Biochemist: What surface does the binder cover? The target is a response regulator transcription factor from Paenibacillus, possibly just one domain of it.

Target: MANYSTIVYENLYLIESLIEDLEQEILQEVSNGNSNKDIAAKLLMSQRTVEYNLTRIFEKLGVRSRVEAVVEARRLKLINFSDSM

Starting binder, a 93-residue minibinder: EEETEEEKKKRKRYKKKFASFFEKLIKAYAKETGASADELLSAAKKAVEKAETTDDIIKLAGLSNRLTRAVLDGGSAEALLKILEDTERSVSQ

Predicted structure:
């Protein structure tokens, strides 16, 4: 009812501008259901590096779990939806 | 620790953008619900003013999403204030 749509769009811009390209890739893989081990293998990095990036992502999104991160990423349109969904 | 001038400008630009964002969100929330904006605006200003580092800017980003989510989910003014105060405390860390 209030003009929240404009404000939500501004929030998207602010968050998106702070999300690094690598973090966006990791977030996409999390949304696909991949474990940290799978993500590490796919992106050619250590599991420790994946964990570090997830901590940064969670802080930027204001969440504390992978499930929450996916929910918020969808709300903020930071990830692509699967065609089969 | 030694920030470039460009990094300092970027950090200050984000602080201004988050301050403006919180003001808009809180005023819209107060208008929609009839709640007083005063405490919420004061808490948001405190959180932004305390932010001095890049990590603090990241915390403000998390705050912006948590607060927006709470507003959209129909959260009470008390719930919003708790989110703002929790973040302000963490920024001092």
């Amino acid at each position: 009812m209030a003009n929240y749509s404009t404000i939500v769009y501004e929030n998207l811009y602010l968050i998106e501008s702070l999300i690094e390209d690598l973090e966006q890739e990791i977030l996409q893989e999390v949304s696909n259901g991949n474990s940290n081990k799978d993500i590490a293998a796919k992106l050619l990095m250590s599991q420790r590096t994946v964990e570090y990036n997830l901590t940064r992502i969670f802080e930027k999104l204001g969440v504390r779990s992978r499930v929450e991160a996916v929910v918020e990423a969808r709300r903020l349109k930071l990830i692509n939806f699967s065609d089969s969904m | 620790e030694e920030e470039t001038e460009e990094e300092k400008k970027k950090r200050k630009r984000y602080k201004k953008k988050f301050a403006s964002f919180f003001e808009k969100l809180i005023k819209a929330y107060a208008k929609e619900t009839g709640a007083s904006a005063d405490e919420l605006l004061s808490a948001a200003k405190k959180a932004v003013e305390k932010a001095e580092t890049t990590d603090d800017i990241i915390k403000l980003a998390g705050l912006s999403n948590r607060l927006t989510r709470a507003v959209l989910d129909g959260g009470s003014a008390e719930a919003l204030l708790k989110i703002l105060e929790d973040t302000e405390r963490s920024v001092s860390q």

Structural biologist: Its first and third helices cover a largely nonpolar stretch of the target from Tyr4 to Leu18, and a more charged region around Arg56, Lys60 and Glu72. Every structure and outcome here is computed, not measured. Each mutant is compared with the parent, the best design up to that point.

Biochemist: The binder's Val71, in helix 3, rests against target Tyr4. Would Val71→Leu change binding?

Structural biologist: Yes, it is predicted to bind more strongly and becomes the parent. Leucine keeps the Tyr4 contact, and binder Thr68 now meets target Val8 and Asn11, though two contacts elsewhere are lost. The longer side chain probably seats this end of the helix better.

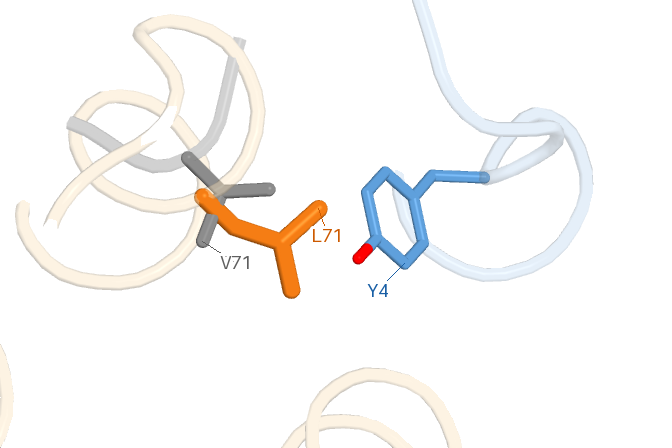
Val71→Leu beside target Tyr4, with the old side chain gray, the new one orange and target residues blue. Here and below, any dashes link polar atoms that lie close in one sampled model; the discussion ignores those that don't recur across predictions.

Biochemist: Binder Asp55, in helix 3, forms a salt bridge with target Arg56. Does Asp55→Gly bring stronger binding?

Structural biologist: No, predicted binding weakens. Glycine has no lasting contact with the target. Arg56 loses its polar partner, and glycine's flexibility may also loosen the helix.

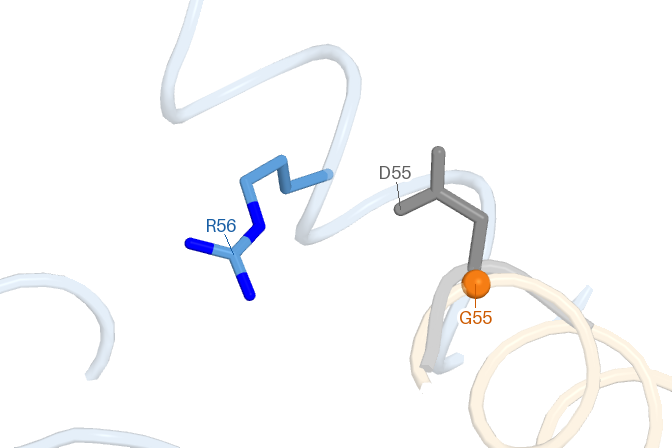
Asp55→Gly near target Arg56.

Biochemist: Further along that helix, Leu72 lies against target Tyr4 and Val8. Is Leu72→Gln a gain or a loss?

Structural biologist: A loss, by prediction. Glutamine keeps Val8 and hydrogen-bonds to target Arg75, but gives up Tyr4. An amide is probably poor cover for this nonpolar patch.

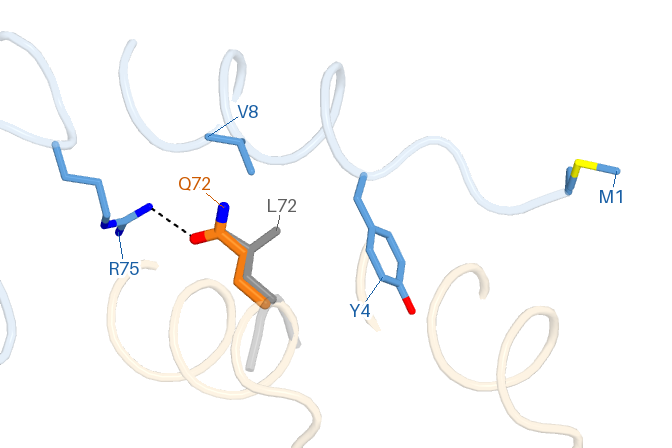
Leu72→Gln with target Tyr4, Val8 and Arg75.

Biochemist: Also in helix 3, Thr68 touches target Val8 and hydrogen-bonds to Asn11, while Arg69 pairs with target Glu72, close to Arg75. Does Thr68→Tyr/Arg69→Asn reduce affinity?

Structural biologist: Yes, predicted affinity falls sharply. Tyrosine keeps only Val8, asparagine replaces the salt bridge with hydrogen bonds to Glu72 and Arg75, and binder Leu72 loses its nonpolar partners. The ring may prop the helix away, or the lost charge may matter; the two substitutions can't be separated.

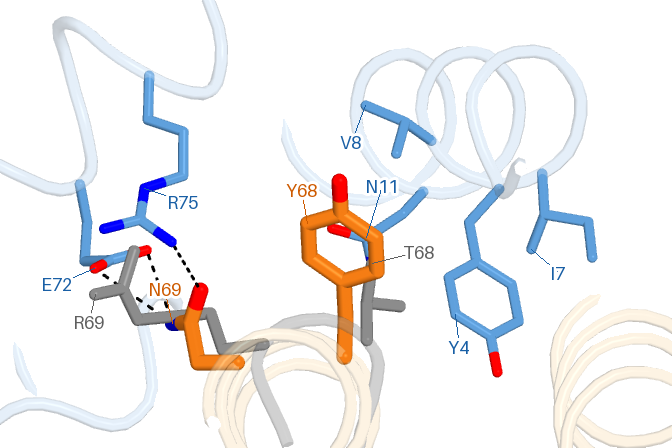
Thr68→Tyr/Arg69→Asn with target Val8, Asn11, Glu72 and Arg75.

Biochemist: Back to the binder's Leu72, on target Tyr4 and Val8. Does Leu72→Phe make it bind better?

Structural biologist: No, it is modelled to bind worse. Phenylalanine reaches both residues, but binder Thr68 stops packing against target Val8 and Asn11. Taken with the glutamine, this suggests the site wants leucine's shape as well as its nonpolar character.

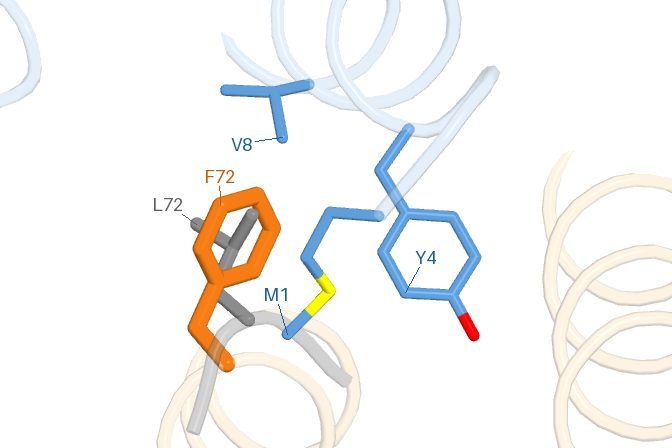
Leu72→Phe beside target Tyr4 and Val8.

Biochemist: Binder Thr54, early in helix 3, has no consistent target contact. Would Thr54→Met make any difference?

Structural biologist: Yes, predicted binding is stronger, and this mutant is the new parent. Methionine just grazes target Leu18. It may extend the nonpolar cover or suit the helix better than threonine, but so light a contact doesn't fully explain the gain.

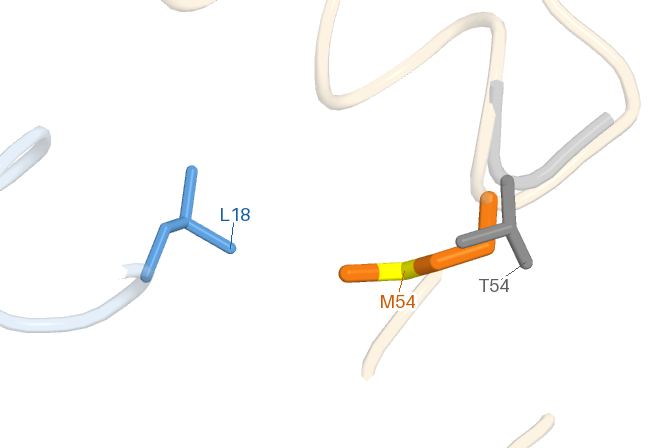
Thr54→Met near target Leu18.

Biochemist: Lys59, in the same binder helix, only brushes target Glu59. Does Lys59→Asn strengthen binding?

Structural biologist: No, computed binding weakens greatly. Asparagine brushes Glu59 too, so the contacts don't account for it. Lost attraction to the glutamate, or asparagine's weaker preference for helices, could contribute.

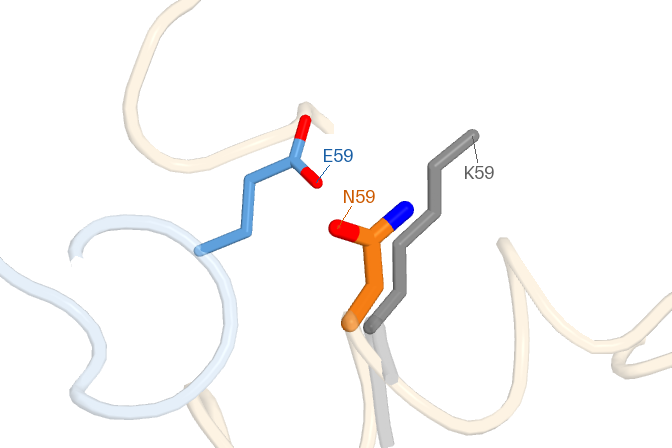
Lys59→Asn near target Glu59.

Biochemist: In the binder's first helix, Ala30 makes no stable contact with the target. Is Ala30→Ser a gain or a loss?

Structural biologist: Seemingly neither; predicted binding is about level, and the parent stays. Serine makes no such contact either, so a small change away from the interface probably goes unnoticed.

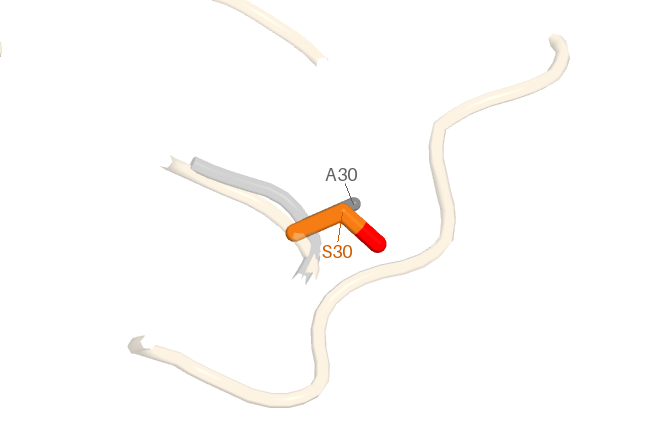
Ala30→Ser, with no target residue close enough to be drawn.

Biochemist: Phe21, also in helix 1, sits among target Ile7, Glu10, Asn11 and Leu14. Does Phe21→Ala lower affinity?

Structural biologist: Yes, the expected affinity drops steeply. Alanine scarcely reaches Asn11 and misses the rest. The ring likely anchors this helix by spanning neighbouring turns of the target's helix, which a methyl group cannot do.

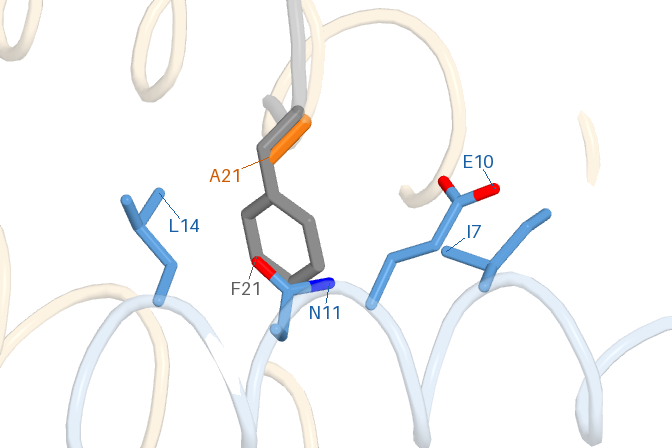
Phe21→Ala among target Ile7, Glu10, Asn11 and Leu14.

Biochemist: Toward opposite ends of helix 1, Tyr14 hydrogen-bonds to target Ser17 and leans on Leu18, while Glu32 touches target Tyr4. Does Tyr14→Met/Glu32→Pro improve binding?

Structural biologist: Yes, predicted binding goes up, and both substitutions carry forward. Methionine keeps Leu18 without the Ser17 bonds, proline meets target Ala2, and binder Ala28 and Leu71 now reach target Ile7. Closer nonpolar packing may be the reason, but neither substitution can take the credit alone.

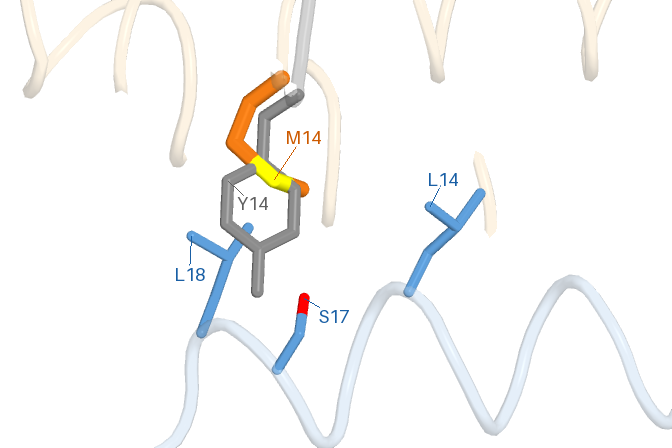
Tyr14→Met with target Leu14, Ser17 and Leu18.

Biochemist: Binder Asn65, midway along helix 3, hydrogen-bonds to target Asn11, Glu72 and the backbone of Leu61. Would Asn65→Tyr alter binding?

Structural biologist: Yes, it is predicted to bind far more weakly. Tyrosine lies against target Ile15 without those bonds, and the binder shifts, breaking the salt bridge to target Arg56 and pulling its Ile58 off target Glu59 and Lys60. A compact amide linking several target residues probably holds the helix in register.

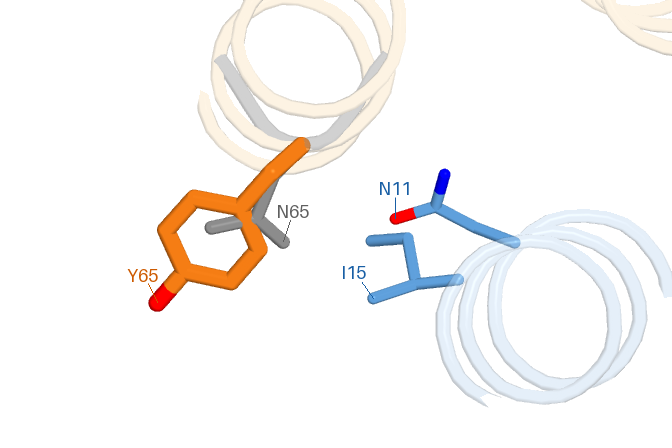
Asn65→Tyr with target Asn11 and Ile15, the old binder laid onto the new pose.

Biochemist: Next door, binder Arg66 rests on the target's loop at Gly62. Does Arg66→His give stronger binding?

Structural biologist: No, modelled binding weakens. Histidine hardly reaches Gly62, and binder Leu71 loses target Ile7. Arginine's long, flexible chain seems better able to lie across that loop.

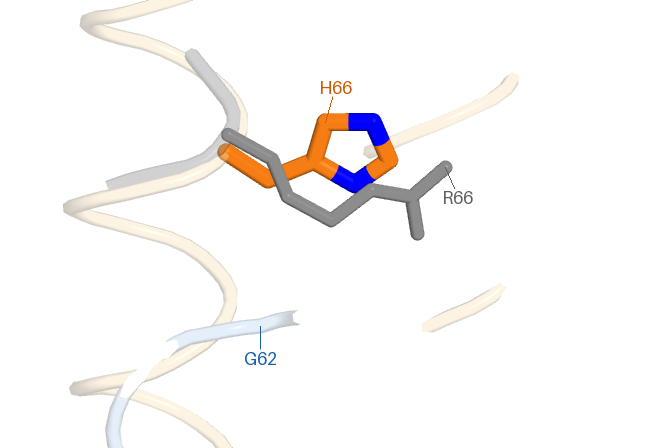
Arg66→His beside target Gly62.

Biochemist: Binder Ala61, in helix 3, contacts target Lys60. Is Ala61→Glu a gain or a loss?

Structural biologist: A large predicted loss. Glutamate touches target Ile15, Leu18 and Lys60 and hydrogen-bonds to the Ile15 backbone, while binder Asn65 loses a backbone bond with target Asn11. Despite the added contacts, crowding a charge into a mostly nonpolar space is probably costly.

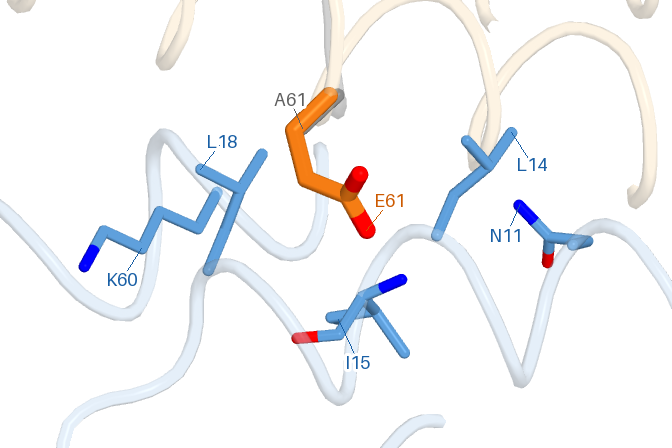
Ala61→Glu among target Ile15, Leu18 and Lys60.

Biochemist: One turn earlier, binder Ile58 lies against target Glu59 and Lys60. Does Ile58→Tyr reduce affinity?

Structural biologist: No, predicted affinity stays much as it is, so isoleucine remains. Tyrosine keeps Lys60 and trades Glu59 for target Leu18 and Arg56. There appears to be room for a ring, with the gains and losses roughly cancelling.

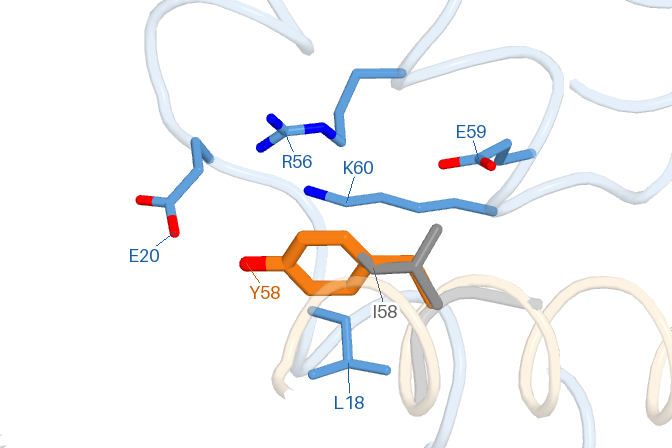
Ile58→Tyr with target Leu18, Arg56, Glu59 and Lys60.

Biochemist: The parent's Leu71 now touches both Tyr4 and Ile7 of the target. Does Leu71→Ala bind better?

Structural biologist: No, it is expected to bind worse. Alanine only skims Tyr4, binder Ala28 loses target Ile7, and binder Thr68 loses target Val8. Leucine's bulk apparently supports the packing around it too.

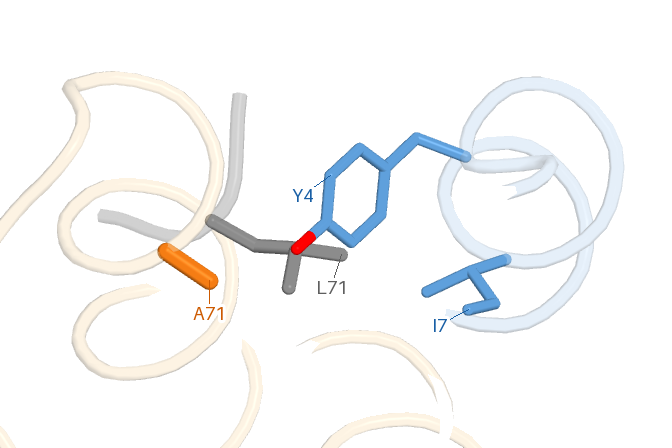
Leu71→Ala near target Tyr4 and Ile7.

Biochemist: Would Leu71→Val, restoring the starting residue at that same patch, change binding?

Structural biologist: Yes, predicted binding is weaker. Valine holds Tyr4 but misses Ile7, and binder Ala28 and Thr68 lose the same contacts as with alanine. Both shorter side chains fall behind leucine, which suggests that reach matters here.

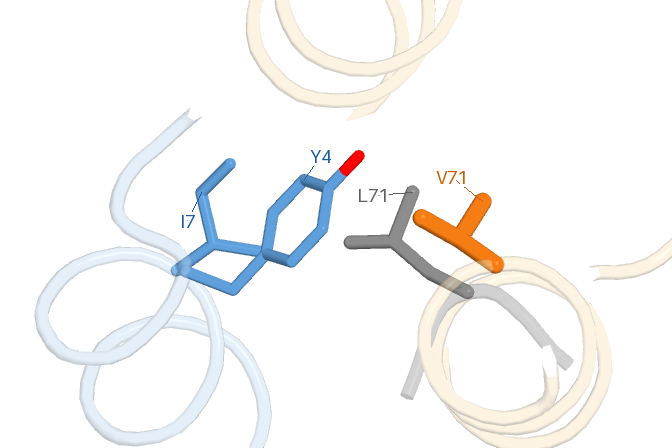
Leu71→Val near target Tyr4 and Ile7.

Biochemist: Binder Asp55 still pairs with target Arg56. Does Asp55→Asn bring stronger binding?

Structural biologist: No, predicted binding about matches the parent's, and aspartate stays. Asparagine hydrogen-bonds to Arg56, and binder Lys17 gains a hydrogen bond to target Tyr13. Set beside the glycine result, this suggests a polar partner is enough, even without a charge.

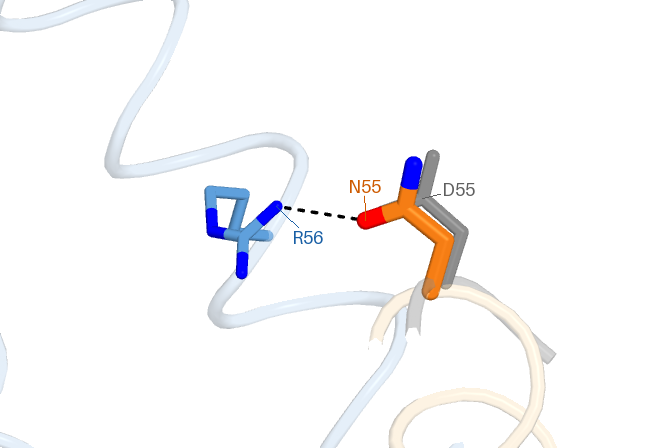
Asp55→Asn beside target Arg56.

Biochemist: In helix 3, Ile58 touches target Glu59 and Lys60, and the binder's Gly62 makes a backbone-to-backbone hydrogen bond with that lysine. Is Ile58→Ala/Gly62→Ser a gain or a loss?

Structural biologist: A heavy loss in the prediction. Alanine keeps only Lys60, and serine lacks the backbone bond, merely grazing target Glu59, Lys60 and Gly62. Glycine may let the two backbones approach closely, but the lost bulk at position 58 could also be responsible.

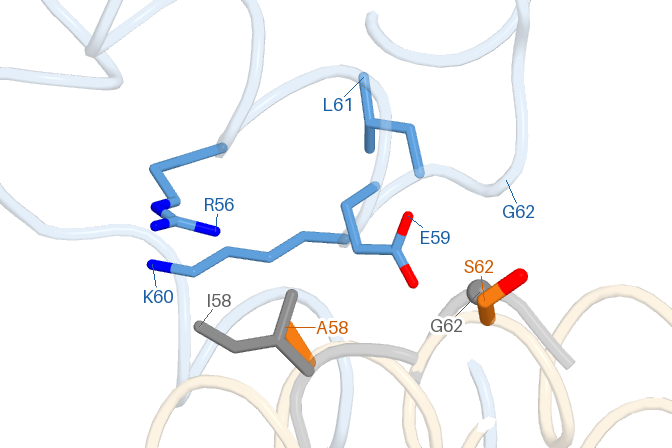
Ile58→Ala/Gly62→Ser with target Glu59, Lys60 and Gly62.

Biochemist: Which design comes out best overall?

Structural biologist: The one carrying Tyr14→Met/Glu32→Pro/Thr54→Met/Val71→Leu. It is predicted to bind far better than the start, with a confidently modelled interface.

Final binder: EEETEEEKKKRKRMKKKFASFFEKLIKAYAKPTGASADELLSAAKKAVEKAETMDDIIKLAGLSNRLTRALLDGGSAEALLKILEDTERSVSQ

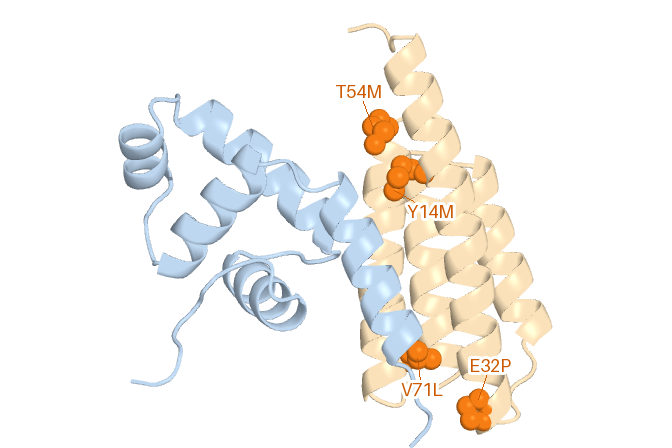
The final complex, with the target pale blue, the binder pale orange and side chains that differ from the start as orange spheres.

Biochemist: So what does this target want from a binder?

Structural biologist: The predictions favor well-fitted nonpolar cover along its first helical stretch: the binder's Phe21 spanning target Ile7 to Leu14, and leucines at binder positions 71 and 72 over target Tyr4, Ile7 and Val8. They also favor Met54 near target Leu18, and Met14 with Pro32, known only as a pair.

On the polar side, they favor binder Asn65 linking target Asn11, Leu61 and Glu72, aspartate or asparagine at 55 facing target Arg56, and keeping the binder's Lys59 and Arg66. Position 61 does better with alanine than glutamate, while 58 accepts isoleucine or tyrosine. The binder's Gly62, Thr68 and Arg69 look worth keeping, though each is changed only in a double mutant.

They disfavor shrinking binder positions 21 or 71, putting a ring at 65, moving to glutamine or phenylalanine at 72, and burying a charge beside target Ile15 and Leu18, even when it adds contacts.